Scientist: The target is a DUF600 domain-containing protein from Pseudomonas, and the binder is a nanobody.

Target sequence: MKEQLEILNSLAALIYEEAPNACEEIVYKAELDLDEGWVESSFSYSKNGVRHSDFLSDSCEVGVSALVSKLNEHMFQHTGGRWRCFVMKFDRDFEVSTDFEY

Starting nanobody: QLQLVESGGGLVQPGGSLRLSCEASGSTSSIFLMAWYRQAPGKQRELVAWIWGLGRTGYADSVKGRFTISRDNAKNTVYLQMNSLRPEDTAIYYCAALVVLMDGSVAHWGKGTPVTVSS

Folding the sequences together gives this model.
């Protein structure tokens, strides 16, 4: 759906900006706890063969969290499926992959 | 229906300057990154400069300090200012728009604009 793609591309832009230049891989993961109503996330990247775990900036975290929740609701409304885990990965050639776990 | 149209290429002497333009039209709200690539005869296409939707920029080492990528938000246009041009910058320059899909990503390409640096 058009709106789902707009949300995905906004997420990609926000997340990518938080990583250093010239990373081999960037990974963002969100886990939704549907019973407790919260989102737990992780952000990591590899650079010069070394893996780093980090936090998104406060402003980025707010924006990303809102978009993830919006995407989850939009996909549920259109597909009937409600995923609990979202993963977005970037490689050094700007190839982006997304994965949804139900 | 995302379309990219490059312009501004041409013949220039070493040490000269050119400004390339890439105008995006159509479904531009789904673009996460705009980039310039180039391809010299007999070589693989290589990334030159890129700009996020949020304005952060990056450059290949071979052009850093000589090329500047910028964006005009009102015109959906990305520019590549190329200064201190060298013969090795001779190539066809392509504008690319990278779009995230539900199951991957895709690049949309312009037709290219040739740049020749020769005395």
């Amino acid at each position: 759906m058009k709106e789902q793609l707009e949300i995905l591309n906004s997420l990609a832009a926000l997340i990518y900006e938080e990583a250093p230049n010239a990373c081999e891989e960037i990974v963002y993961k969100a886990e939704l706890d549907l019973d407790e109503g919260w989102v737990e996330s992780s952000f990591s990247y590899s650079k010069n063969g070394v893996r780093h775990s980090d936090f998104l900036s406060d402003s980025c975290e707010v924006g990303v969290s809102a978009l993830v929740s919006k995407l989850n609701e939009h996909m549920f409304q259109h597909t009937g499926g409600r995923w609990r885990c979202f993963v977005m990965k970037f490689d050094r050639d700007f190839e982006v992959s997304t994965d949804f776990e139900y | 229906q995302l379309q990219l149209v490059e312009s501004g290429g041409g013949l220039v002497q070493p040490g000269g300057s050119l400004r390339l333009s890439c105008e995006a039209s159509g479904s531009t709200s789904s673009i996460f990154l705009m980039a310039w690539y180039r391809q010299a005869p007999g070589k693989q296409r290589e990334l030159v400069a890129w700009i996020w939707g949020l304005g952060r920029t990056g450059y290949a080492d071979s052009v850093k300090g000589r090329f500047t990528i910028s964006r005009d938000n009102a015109k959906n246009t990305v520019y590549l200012q190329m200064n201190s041009l060298r013969p090795e910058d001779t190539a066809i320059y392509y504008c690319a728009a990278l779009v995230v899909l539900m199951d991957g990503s895709v690049a949309h390409w312009g037709k290219g604009t040739p740049v020749t640096v020769s005395s």

Where do they meet?

Colleague: The site combines a helical face of the target, including E6, N9, Y16 and E17, with a loop around N21 and a strand carrying F94 and V96. Numbering is sequential along each chain, with no antibody scheme. All structures and binding effects here come from computation rather than measurement.

Scientist: The starting nanobody is the current lead. What does S30->D in its CDR1 do?

Colleague: It is predicted to be neutral, so serine stays. The hydrogen bond to target N9 uses this residue's backbone and survives. Aspartate puts a negative charge near target E6, without an evident net cost.

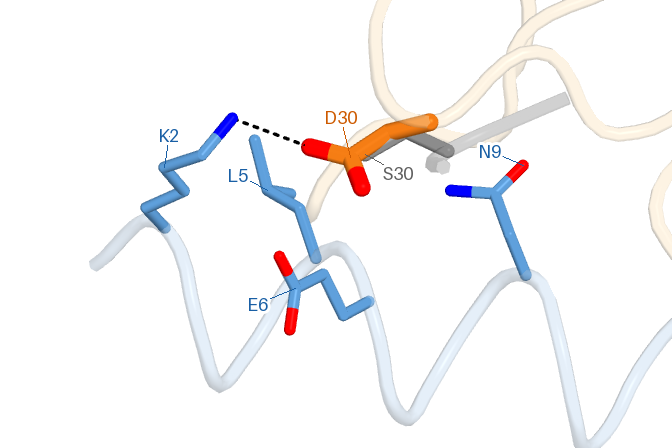
S30->D is shown with the old side chain gray, the new one orange, and target K2, L5, E6 and N9 blue. Only one of the repeated predictions is pictured each time, with dashes for its possible hydrogen bonds; a bond that most other predictions lack is treated as absent in the text.

Scientist: And F32->L, in the same loop?

Colleague: That ranks worse. Phenylalanine rests against target N9, A12 and V96, while the leucine variant cannot be placed reliably. The broad ring may fill the space between helix and strand more fully.

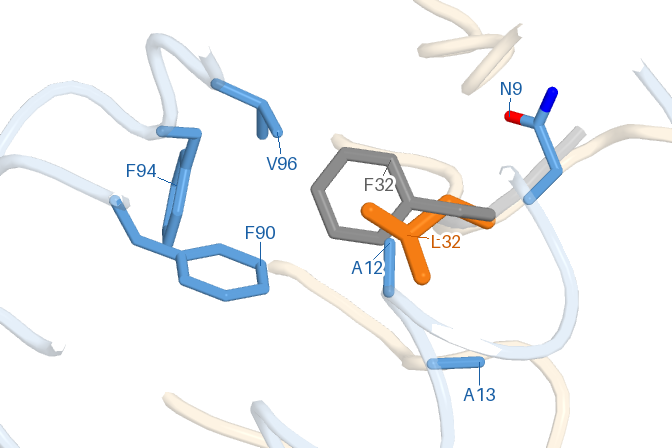
F32->L is overlaid on the earlier pose, near target N9, A12, F90 and V96.

Scientist: What about its neighbour, I31->F?

Colleague: The mutation is predicted to be deleterious. Isoleucine only grazes target N9, and the phenylalanine's position is uncertain, so the contacts don't explain the loss.

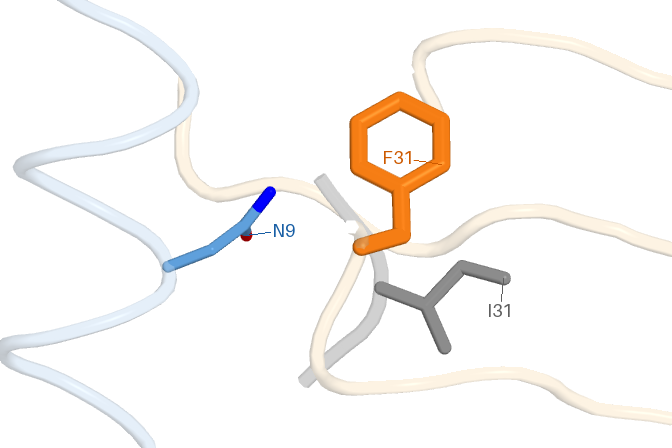
I31->F appears beside target N9.

Scientist: How does S30->K fare?

Colleague: It ranks worse, and whether the backbone bond to target N9 persists is unclear. Since aspartate is tolerated, lysine's length or positive charge may be the problem, even with acidic target E6 nearby.

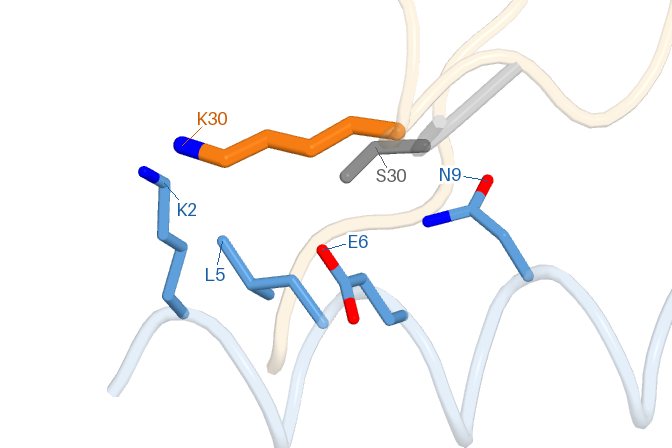
S30->K is drawn with target K2, L5, E6 and N9.

Scientist: Over in CDR3, what happens with V99->H?

Colleague: This step also ranks worse. Valine makes only marginal contact with target N9, and histidine has no dependable placement, leaving the cause open.

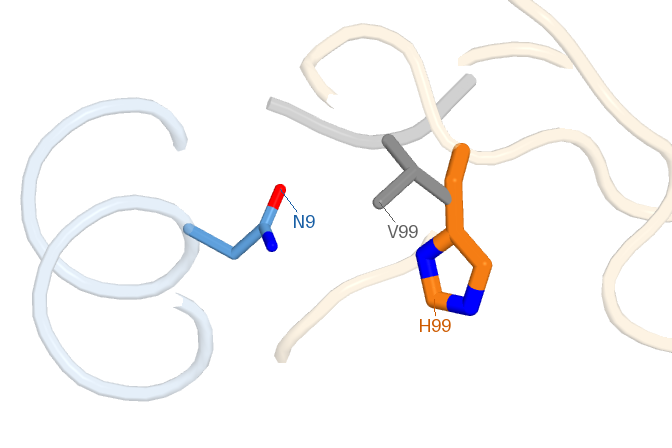
V99->H is shown next to target N9.

Scientist: And S29->H, back in CDR1?

Colleague: The predicted effect is deleterious. Serine hydrogen-bonds to target E6, whereas the variant's arrangement is unresolved. A small hydroxyl may meet that carboxylate more easily than a bulky ring can.

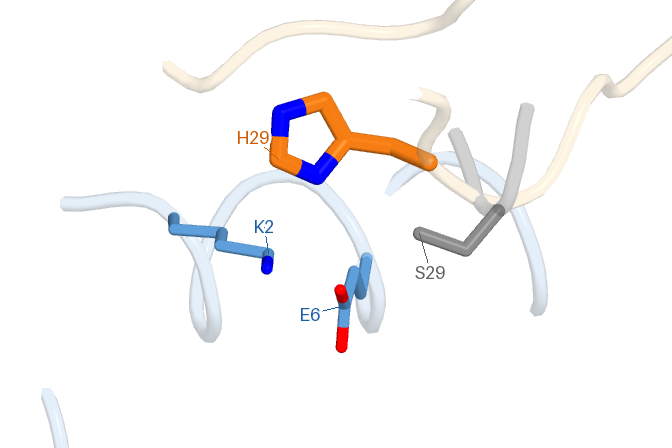
S29->H is laid onto the earlier pose beside target K2 and E6.

Scientist: Suppose CDR2 and CDR3 change together, with R56->M/S105->P?

Colleague: The pair ranks worse. Binder R56 hydrogen-bonds to target N21 and the backbones of E17 and A19, while binder S105 bonds to target E95 and the V96 backbone. The new contacts are uncertain, but methionine's side chain has no hydrogen-bond donor, and proline lacks both a hydroxyl and a backbone NH. Either mutation could be responsible.

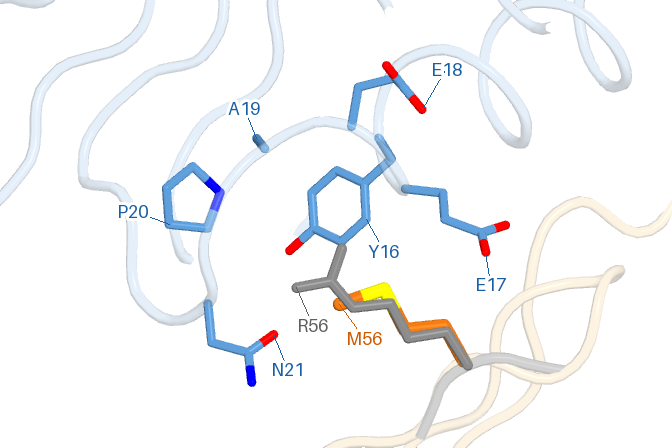
R56->M is overlaid on the earlier pose, with target Y16 through N21.

Scientist: What about R56->F alone?

Colleague: It ranks worse too, so the starting nanobody remains the current lead. No clear binding geometry emerges. Phenylalanine offers a packing surface but cannot replace arginine's side-chain hydrogen bonds, which plausibly accounts for the drop.

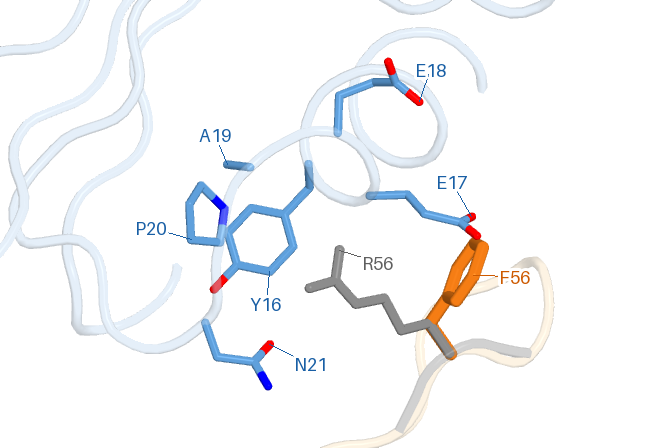
R56->F is set onto the earlier pose, near target E17, A19 and N21.

Scientist: What does D103->A do in CDR3?

Colleague: It ranks better and becomes the current lead. Aspartate just brushes target T98, and alanine has no lasting target contact. Elsewhere, binder F32 gains a backbone hydrogen bond to target N9, and binder L101 settles against target L5. The benefit seems indirect, perhaps from removing a charge that has no good partner at the interface's edge.

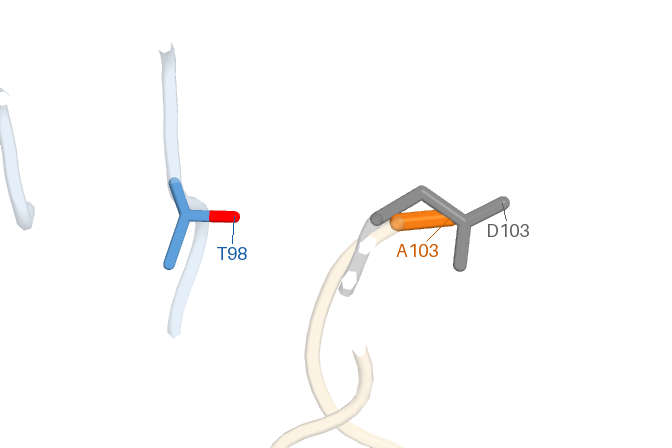
D103->A is shown beside target T98.

Scientist: On that background, how does L33->Y/V100->A rank?

Colleague: Far worse. In the current lead, CDR1's L33 touches target F94, and CDR3's V100 fits against target N9 and V96, with a backbone bond to N9. The variant's placement is unreliable. Tyrosine might crowd one spot, or alanine leave a gap at the other, but this step cannot separate them.

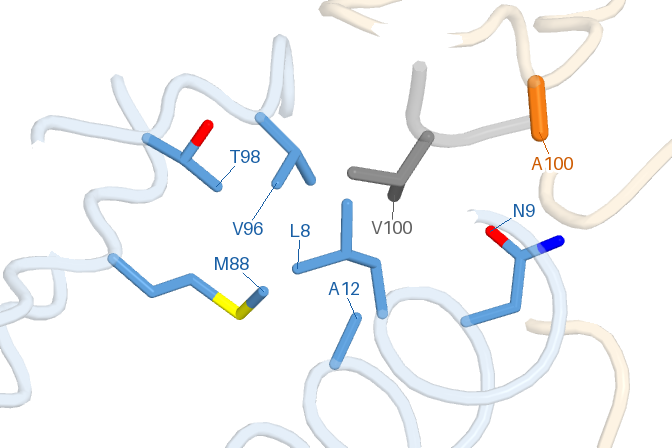
V100->A is drawn among target L8, N9, A12, M88, V96 and T98.

Scientist: And W52->T in CDR2?

Colleague: That is predicted to be beneficial, and it is carried forward. Tryptophan lies across target A13, Y16 and E17, while threonine keeps contact with E17 and adds a hydrogen bond to it. Binder W50 now reaches target Y16, and binder L54 gains packing against target A13 and L14, suggesting that a smaller residue lets CDR2 sit closer. In exchange, binder L101 leaves target L5, and binder M102 loses its backbone bond to target T98.

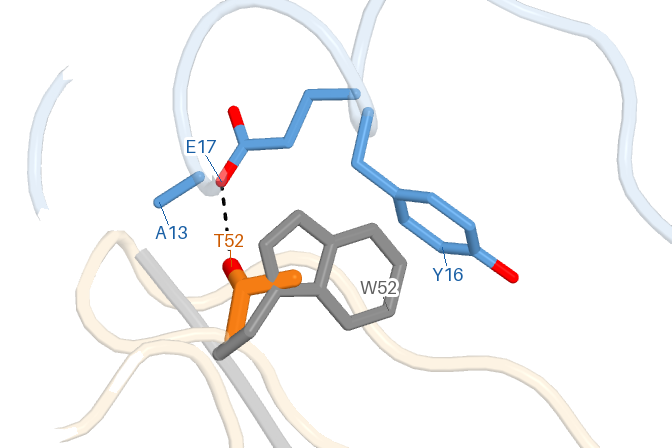
W52->T appears with target A13, Y16 and E17.

Scientist: What comes of M102->D in CDR3?

Colleague: It ranks far worse than the current lead. Methionine nestles among target L8, M75 and F100, and aspartate trades those contacts for a hydrogen bond to target Q4. A short, charged side chain is a poor match for a hydrophobic patch, and the new bond apparently cannot compensate.

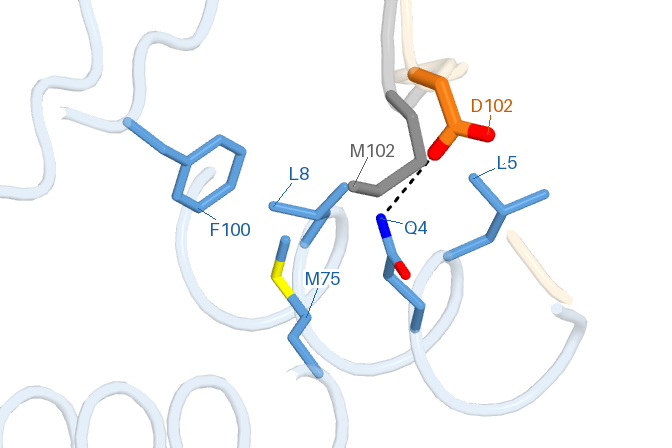
M102->D is shown with target Q4, L5, L8, M75 and F100.

Scientist: How about W50->P/L54->H, both in CDR2?

Colleague: Together they rank better, and both enter the current lead. Proline retains tryptophan's contact with target F94 but gives up Y16, which binder L33 and T52 now touch. Histidine keeps leucine's contacts with target L14 and E17, drops A13, and hydrogen-bonds to E17. Binder R56 regains its bond to target N21, while binder S105 loses its backbone-to-backbone bond with target V96. Repacking around Y16 or the added polar partner for E17 could help, but neither mutation can be credited alone.

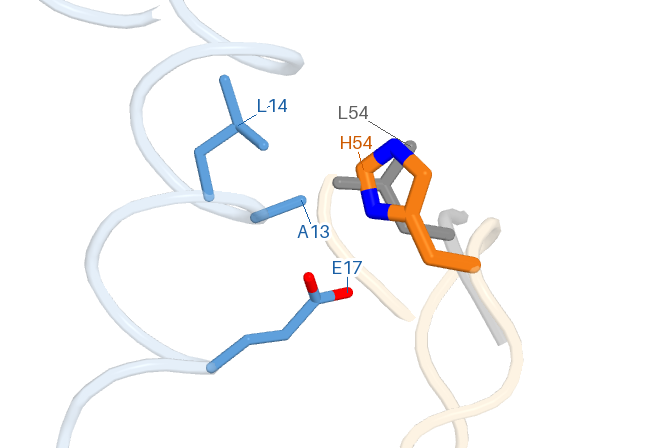
L54->H is drawn beside target A13, L14 and E17.

Scientist: What does R56->Y do from there?

Colleague: It ranks about the same, so arginine stays. Tyrosine leans on target Y16 and E17 and still hydrogen-bonds to N21 and the A19 backbone. The bond to the E17 backbone goes, as does binder T57's backbone bond to target N21. Given phenylalanine's result, the hydroxyl may be what makes a ring acceptable, although the backgrounds differ.

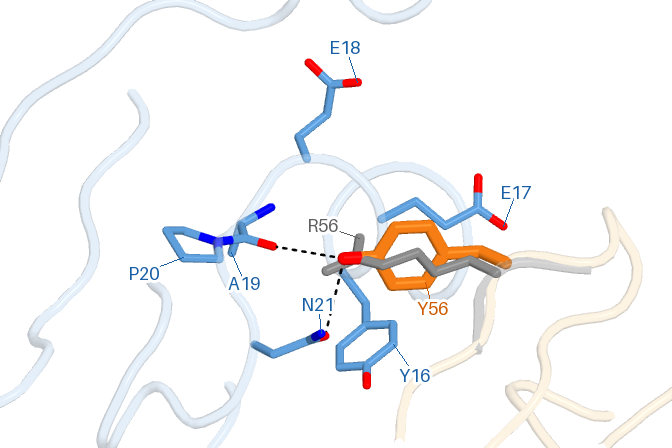
R56->Y is shown along target Y16 through N21.

Scientist: And L33->P in CDR1?

Colleague: It is predicted to be strongly deleterious. Leucine now spans target Y16 and F94, and the proline variant has no trustworthy geometry. Proline probably falls short of those rings, and its constrained backbone may distort the loop.

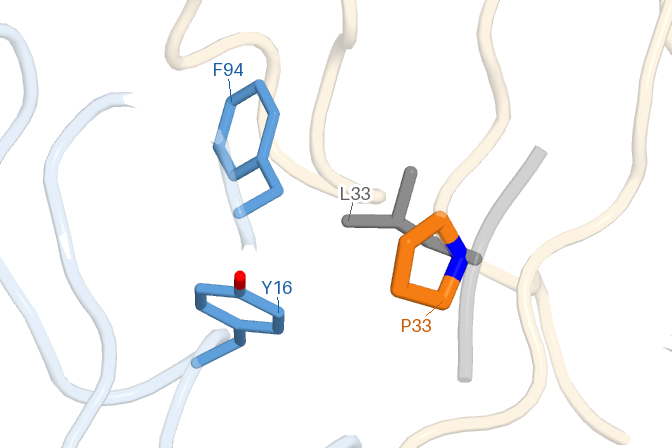
L33->P appears with target Y16 and F94.

Scientist: How does F32->N/G58->L, across CDR1 and CDR2, compare?

Colleague: This step ranks far worse. Binder F32 by now contacts target A12, A13, Y16, F90 and V96, while binder G58 scarcely meets target N21. Neither replacement can be located with confidence. Losing the ring is a plausible cause, but adding bulk at the glycine could also matter.

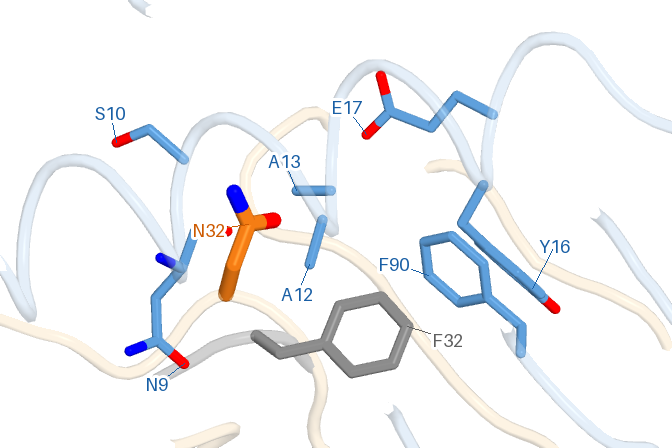
F32->N is overlaid on the earlier pose, near target N9, A12, A13, Y16 and F90.

Scientist: What about F32->R by itself?

Colleague: The prediction is again strongly deleterious. Arginine's contacts are unresolved, but it would bring a charge to the largely nonpolar surface that phenylalanine covers. With leucine also ranking worse, this position seems to need the ring's shape as well as its hydrophobicity.

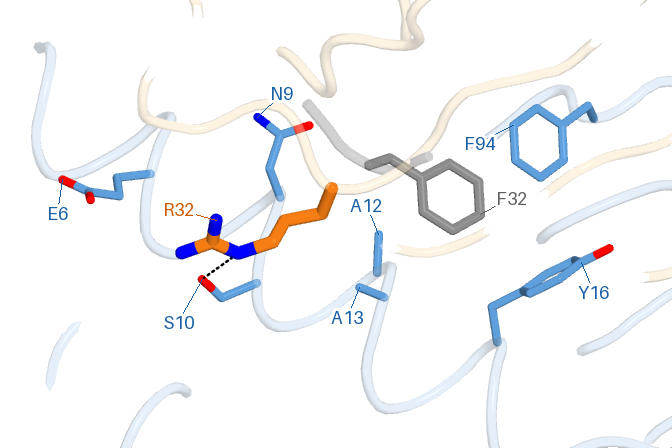
F32->R is drawn with target residues including N9, A12, A13, Y16 and F94.

Scientist: And P50->V in CDR2?

Colleague: Valine ranks far worse, so proline stays. Both touch target F94. Binder S105 recovers its backbone-to-backbone bond with target V96, and binder T57 loses its bond to target N21. That hardly explains so large a drop, since the neutral R56->Y loses the same bond. Proline may hold CDR2 in a favourable shape.

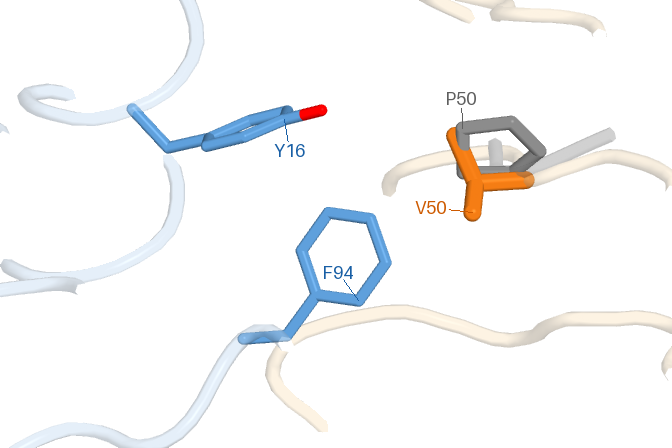
P50->V is shown beside target Y16 and F94.

Scientist: Which design ranks best overall?

Colleague: The one carrying W50->P/W52->T/L54->H/D103->A. It ranks far better than the start, and its interface is predicted with confidence.

Its sequence is: QLQLVESGGGLVQPGGSLRLSCEASGSTSSIFLMAWYRQAPGKQRELVAPITGHGRTGYADSVKGRFTISRDNAKNTVYLQMNSLRPEDTAIYYCAALVVLMAGSVAHWGKGTPVTVSS

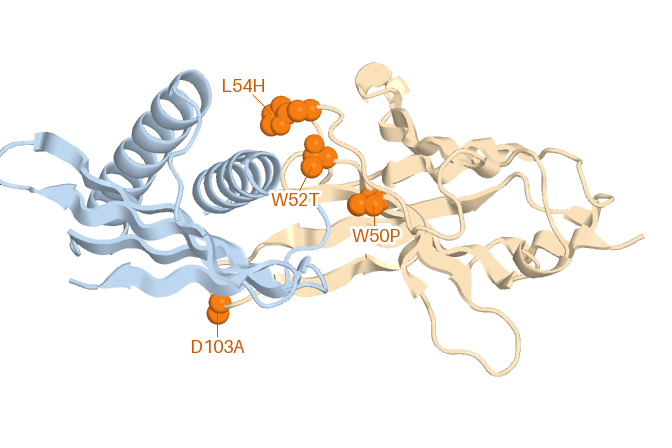
The whole final complex has the target in pale blue and the binder in pale orange, with side chains that differ from the start as orange spheres.

Scientist: So what does this target want from a binder?

Colleague: The predictions favor hydrophobic anchors surrounded by well-placed polar groups. On the binder, aromatic F32 bridges the target's helix and strands, and long, nonpolar M102 fits among target L5, L8, M75 and F100. Binder L33, L47, P50 and L98 gather around target F94, while binder V100 and S105 cover target V96.

For polar contacts, they favor a small hydroxyl at binder S29 facing target E6, and compact hydrogen-bonding partners at binder T52 and H54 facing target E17. Binder position 56 suits a long donor, arginine or tyrosine, that reaches target A19 and N21. Backbone groups in CDR1 and CDR3 hold target N9, and alanine is preferred to aspartate at binder position 103.

They argue against putting charge at binder positions 32 or 102, proline at 33, valine at 50, bulky tryptophan at 52, or a purely nonpolar side chain at 56. Even lightly engaged positions deserve care, since the larger residues tried at 31 and 99 both rank worse.